The antibody Fv in this study covers a helix near the N terminus of the archaeal UPF0248 protein J2P12_04295, the loop that follows it, and the edges of nearby strands. All structures and outcomes are a prediction model's reading of the interface, and none comes from an experiment.

Target sequence: MRSLLSRILHGPGTYADIEVVYRHRGVPNDELTIKVSTISRLGRGWFMLADRETQIPYHRVLTVKNSRSGEILWKKRQPDQN

Starting Fv: VH: EVKLLESGPGLVQPSQTLSLTCTVSGFSLTSSTVSWVRQPPGKGLEWIAAIFPFGDTEYNSALKSRLSINRDTSKSQVFLKMNSLQTEDTAIYFCTRNGGDDDDEYWGPGTMVTVSS VL: DIQMTQSPPSLSASLGDKVTITCQASQDISPFFAWYQQKPGKAPRQLIRYASILNLGTPSRFSGSGSGRDFSFSISNVASEDIASYYCLQGYDDLTFGAGTKLEIK

Numbering is sequential along each chain. Antibody residues are marked heavy or light, and unmarked residues belong to the target. Each design is compared with the parent sequence, the best found up to that point.

Design 1 makes light Y92E, replacing a CDR-L3 tyrosine that lies against target R7 and hydrogen-bonds to it through the backbone. Predicted affinity decreases, and the mutation is dropped. The model finds no reliable placement for the Fv. Glutamate could pair with arginine, but the ring's broad contact probably matters more.

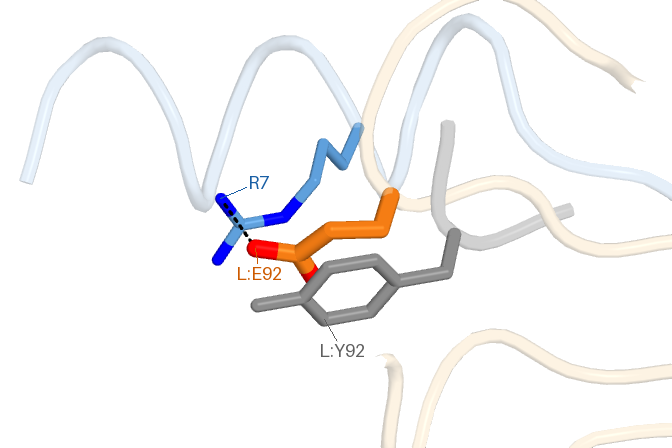
Light Y92E beside target R7, with the old side chain gray, the new one orange and target residues blue. Dashes in these pictures mark polar contacts in a single prediction; some don't hold up in repeat predictions, and the text doesn't count them.

In design 2, heavy F52I replaces a CDR-H2 ring resting on H10. The mutation is predicted to boost binding and enters the parent sequence. Isoleucine contacts both L9 and H10, while heavy T33 gains a hydrogen bond to the L9 backbone, heavy F54 reaches L42, and heavy D56 pairs with R2. The smaller side chain may let the loop settle closer.

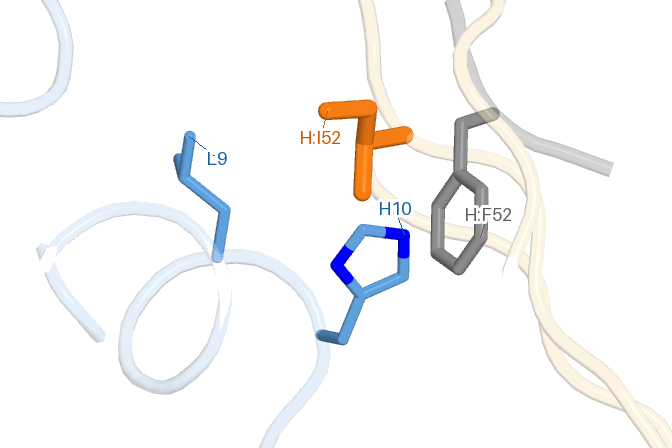
Heavy F52I with target L9 and H10.

Design 3 tests heavy G100Y at a CDR-H3 glycine that grazes T14, Y15 and A16. Predicted affinity is essentially unchanged, so glycine stays. The tyrosine only brushes Y15 and A16, apparently finding no pocket to fill.

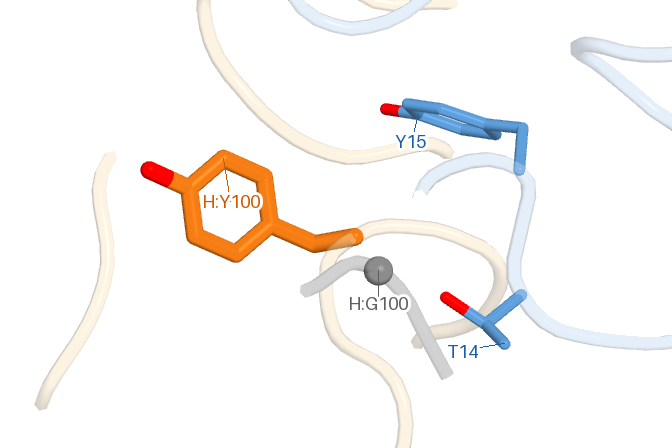
Heavy G100Y with target T14 and Y15.

Design 4 combines heavy E58G, light A34S and light R49P. The original residues contact H10, P12 and G13/T14, respectively, and light R49 also forms a salt bridge with D17 while lying near the like-charged R68. Predicted binding holds level, and the parent sequence is kept. All three contacts fade, but heavy T33 and heavy N98 gain hydrogen bonds to Y15 and the P12 backbone, which may compensate.

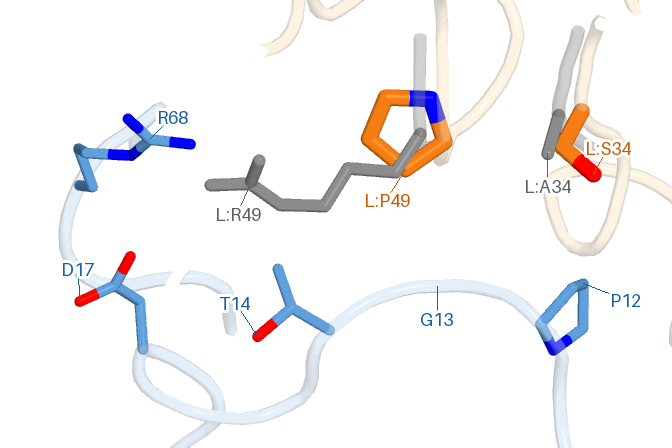
Light R49P and light A34S with target P12, G13, T14, D17 and R68.

Design 5 introduces heavy P53F, where the CDR-H2 proline scarcely reaches Y15. Predicted affinity increases, and the mutation is carried forward. Phenylalanine contacts L9, Y15 and S37, probably covering a largely nonpolar patch that proline leaves open. Heavy T33 and heavy W47 also close on H10.

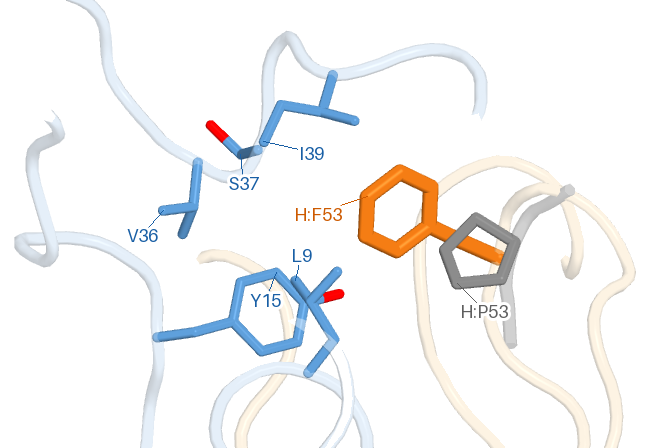
Heavy P53F with target L9, Y15, V36, S37 and I39.

Design 6 makes heavy E58F, G100D and D103P with light L95Q. Beforehand, heavy E58 hydrogen-bonds to S6 and contacts H10, heavy G100 skims the target loop, heavy D103 pairs with R68 but sits near acidic D17, and light L95 covers G11 and P12. The set is predicted to boost binding and is adopted. Heavy F58 lies on S6 and H10, heavy D100 meets Y15, and light Q95 hydrogen-bonds to the H10 backbone. Heavy P103 gives up both charge interactions, and the R2 salt bridge is lost. Better enclosure of H10 may contribute, although no mutation is isolated.

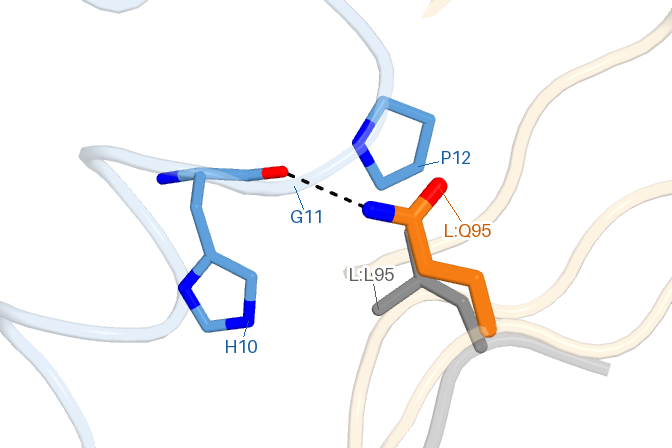
Light L95Q with target H10, G11 and P12.

Design 7 carries heavy S31L, T33S and D100Y with light I53F. In the parent sequence, heavy S31 and heavy D100 engage Y15, heavy T33 hydrogen-bonds to the L9 backbone, and light I53 contacts S69. Predicted affinity decreases sharply, and the set is discarded. Heavy L31 loses the backbone hydrogen bond to Y15, but heavy S33 gains one, and the new rings add S37 and E71. The contacts do not explain so large a drop.

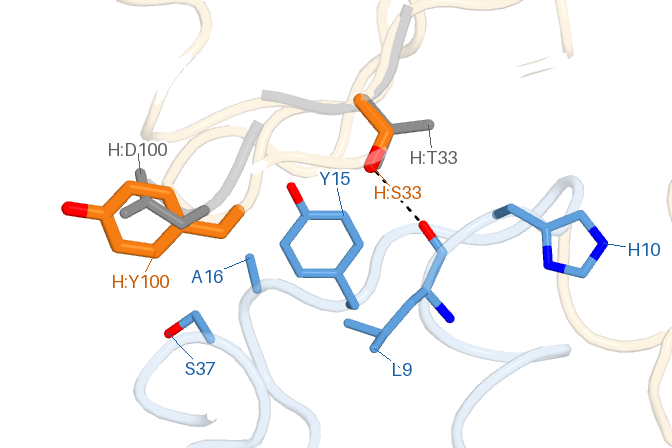
Heavy D100Y and heavy T33S with target L9, H10, Y15, A16 and S37.

Design 8 pairs heavy I52W and F58Y, at the residues flanking H10, with light F32Y and Y92F. Light F32 lies across L4, R7 and I8, and light Y92 hydrogen-bonds to R7. The combination is predicted to diminish binding greatly and is rejected. No dependable complex emerges. Crowding by tryptophan or the shifted hydroxyl groups could be responsible.

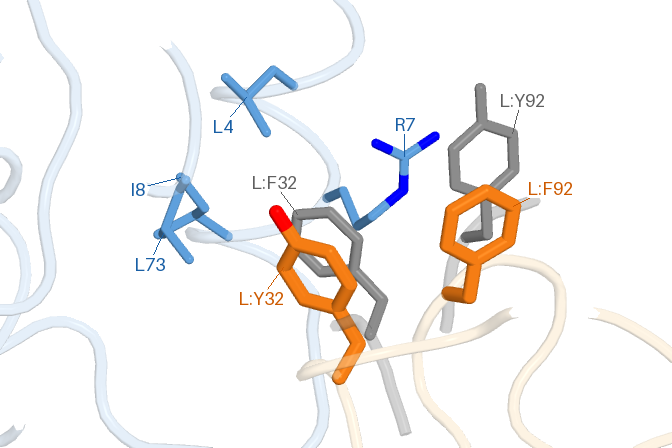
Light F32Y and light Y92F with target L4, R7, I8 and L73.

Design 9 comprises heavy I52M, N98S and G99A and light G91D. Heavy I52 contacts L9 and H10, heavy G99 makes a backbone hydrogen bond to T14, and the other two lightly touch the target loop. Predicted affinity decreases steeply, leaving the parent sequence in place. The binding mode becomes uncertain, possibly because the glycines occupy tight spaces.

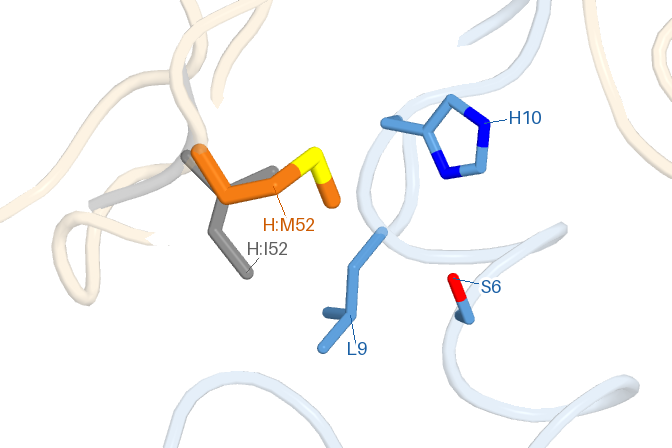
Heavy I52M, laid onto the parent's pose, with target S6, L9 and H10.

In design 10, heavy F58D joins light I53S and G91L, altering a ring on S6 and H10, a contact with S69, and a glycine near R7 and P12. These mutations are predicted to diminish binding substantially and are not kept. Heavy D58 retains only H10, and light S53 has little contact. Light L91 reaches P12 and T14, but light Q95 loses its contact with G11, suggesting that the added bulk displaces the loop.

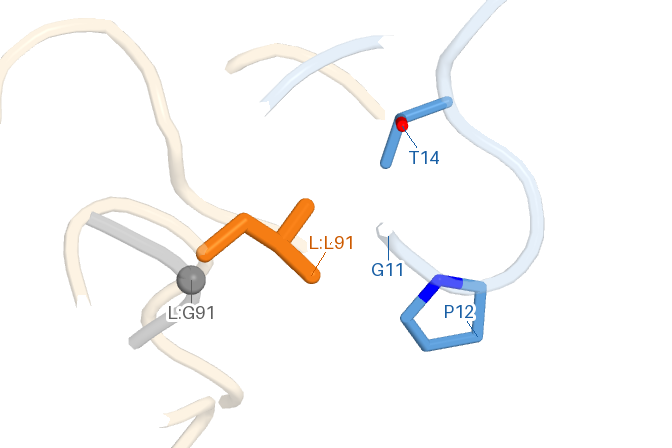
Light G91L with target G11, P12 and T14.

Design 11 makes heavy F53W and F54M with light F32H and G91P. Heavy F53 covers L9, Y15 and S37, heavy F54 spans L9 and I39 through L42, light F32 lies on the helix, and light G91 grazes P12. Predicted affinity decreases markedly, and none is retained. The model cannot dock the Fv with confidence, plausibly because several fitted nonpolar surfaces change together.

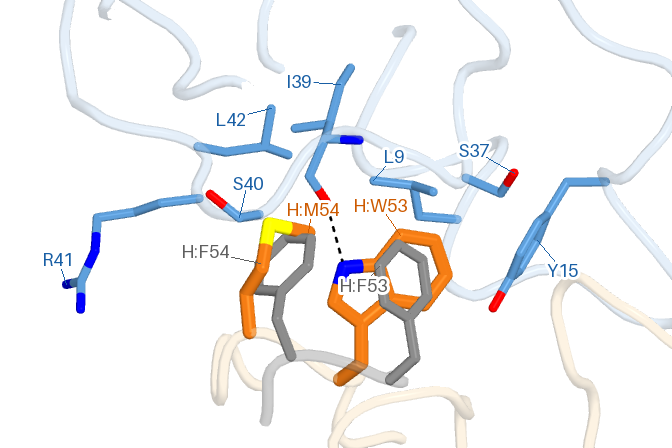
Heavy F54M and heavy F53W with target L9, Y15, S37 and I39 through L42.

Design 12 tests heavy T57K, at a CDR-H2 position with no persistent target contact. Predicted binding is about the same, and the parent sequence stands. Lysine also stays clear of the target.

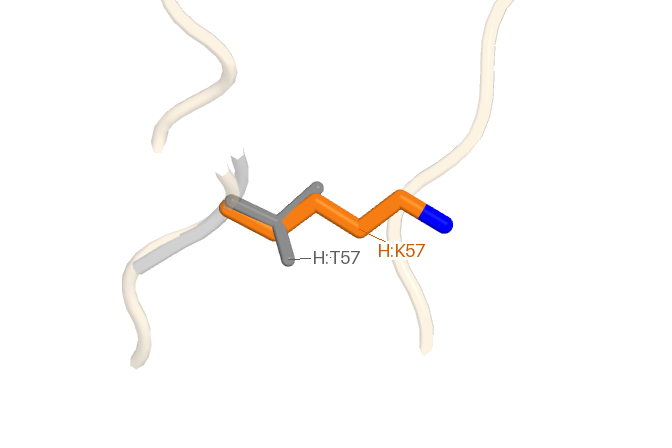
Heavy T57K, with no target residue close enough to draw.

Design 13 makes light F33L, at a CDR-L1 residue that does not steadily touch the target. Predicted affinity is unaffected, so phenylalanine remains. Leucine makes no lasting contact either, which probably explains the tolerance.

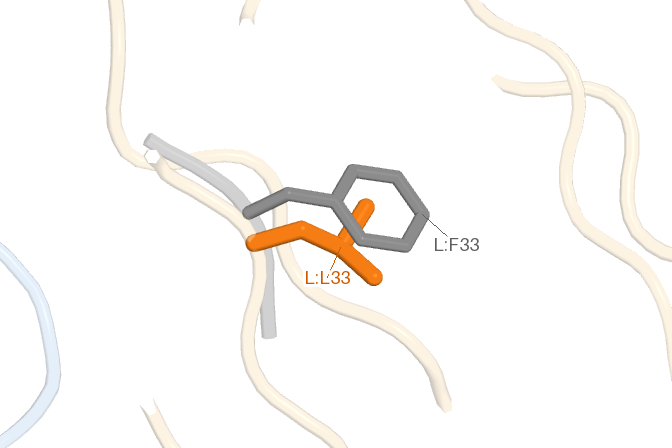
Light F33L, with no target residue within drawing range.

Design 14 combines heavy T33L, I52L and F58Q with light Q95Y, all at residues that engage L9 or H10. The set is predicted to diminish binding strongly and is dropped. Light Y95 hydrogen-bonds to the H10 and G11 backbone, but heavy L33 cannot supply the bond to L9, and heavy Q58 loses S6. Heavy F54 also leaves R41 and L42, so the heavy chain may have shifted.

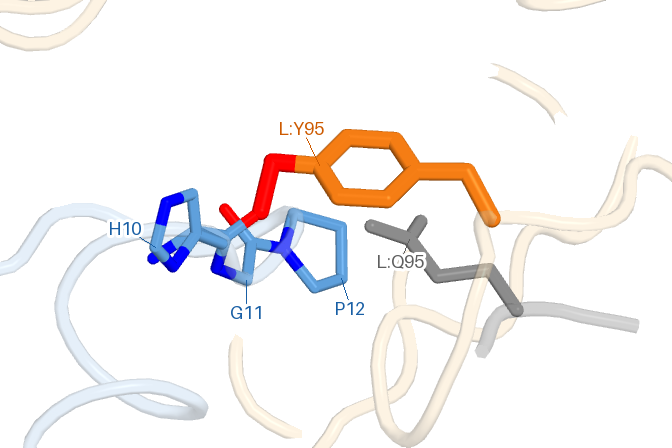
Light Q95Y with target H10, G11 and P12.

Design 15 introduces heavy F58L and D101G with light F32S and G91A. Both phenylalanines rest on the target helix, whereas heavy D101 skims A16 and light G91 skims R7 and P12. Predicted affinity decreases by a wide margin, and the design is set aside. No convincing pose remains, perhaps because the helix loses its aromatic cover.

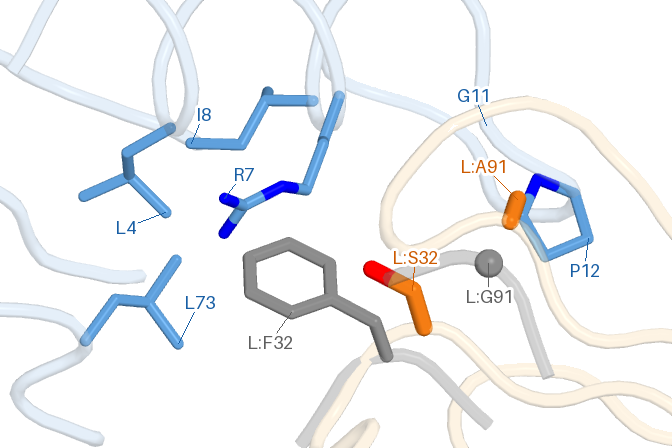
Light F32S and light G91A with target L4, R7, I8, G11, P12 and L73.

Design 16 makes heavy V34I, T57K and E105Q. The first two positions lack steady target contacts, and heavy E105 brushes P12 and G13. Predicted affinity increases, and all three are adopted. The new side chains add no firm contact, but heavy N98 gains a hydrogen bond to the G11 backbone as heavy G99 loses its bond to T14. Since heavy T57K alone is neutral, the other mutations may act indirectly on CDR-H3, though the contacts leave the cause open.

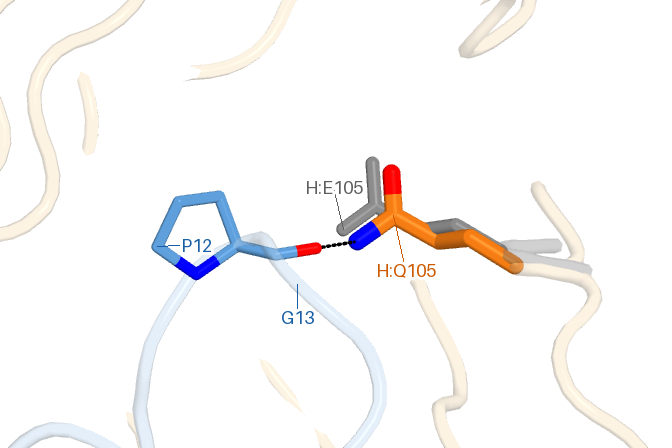
Heavy E105Q with target P12 and G13.

Design 16 is the best overall, with a confidently modelled interface and far stronger predicted binding than the starting Fv. It carries heavy V34I, F52I, P53F, T57K, E58F, G100D, D103P and E105Q, and light L95Q.

Final Fv: VH: EVKLLESGPGLVQPSQTLSLTCTVSGFSLTSSTISWVRQPPGKGLEWIAAIIFFGDKFYNSALKSRLSINRDTSKSQVFLKMNSLQTEDTAIYFCTRNGDDDPDQYWGPGTMVTVSS VL: DIQMTQSPPSLSASLGDKVTITCQASQDISPFFAWYQQKPGKAPRQLIRYASILNLGTPSRFSGSGSGRDFSFSISNVASEDIASYYCLQGYDDQTFGAGTKLEIK

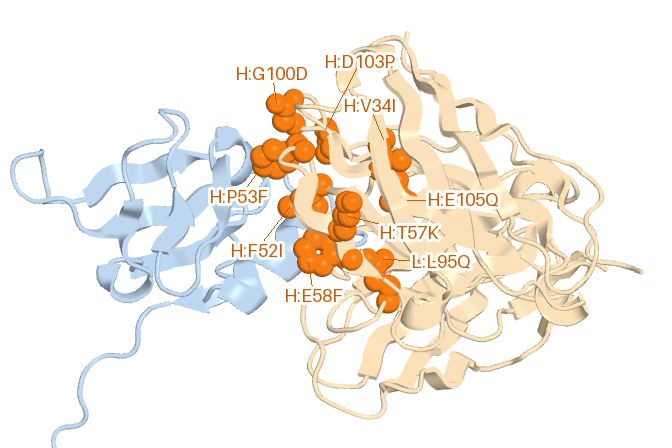
The final complex, with the target pale blue, the binder pale orange and side chains that differ from the start as orange spheres.

The predictions favor nonpolar cover around target L9 and H10. Isoleucine at heavy 52 and phenylalanine at heavy 53 each help individually, and phenylalanines at heavy 54 and 58 extend that surface to I39–L42 and S6. Light F32 and Y92 hold the helix around R7 with aromatic rings. Exposed target backbone from L9 to G13 suits polar partners such as heavy T33, heavy N98 and light Q95.

The predictions argue against glutamate at light 92. Replacing light G91, light F32 or heavy F58 also consistently accompanies large predicted losses, although these changes occur only in combinations. Bulk that reaches no complementary surface, as with heavy G100Y, offers no predicted gain.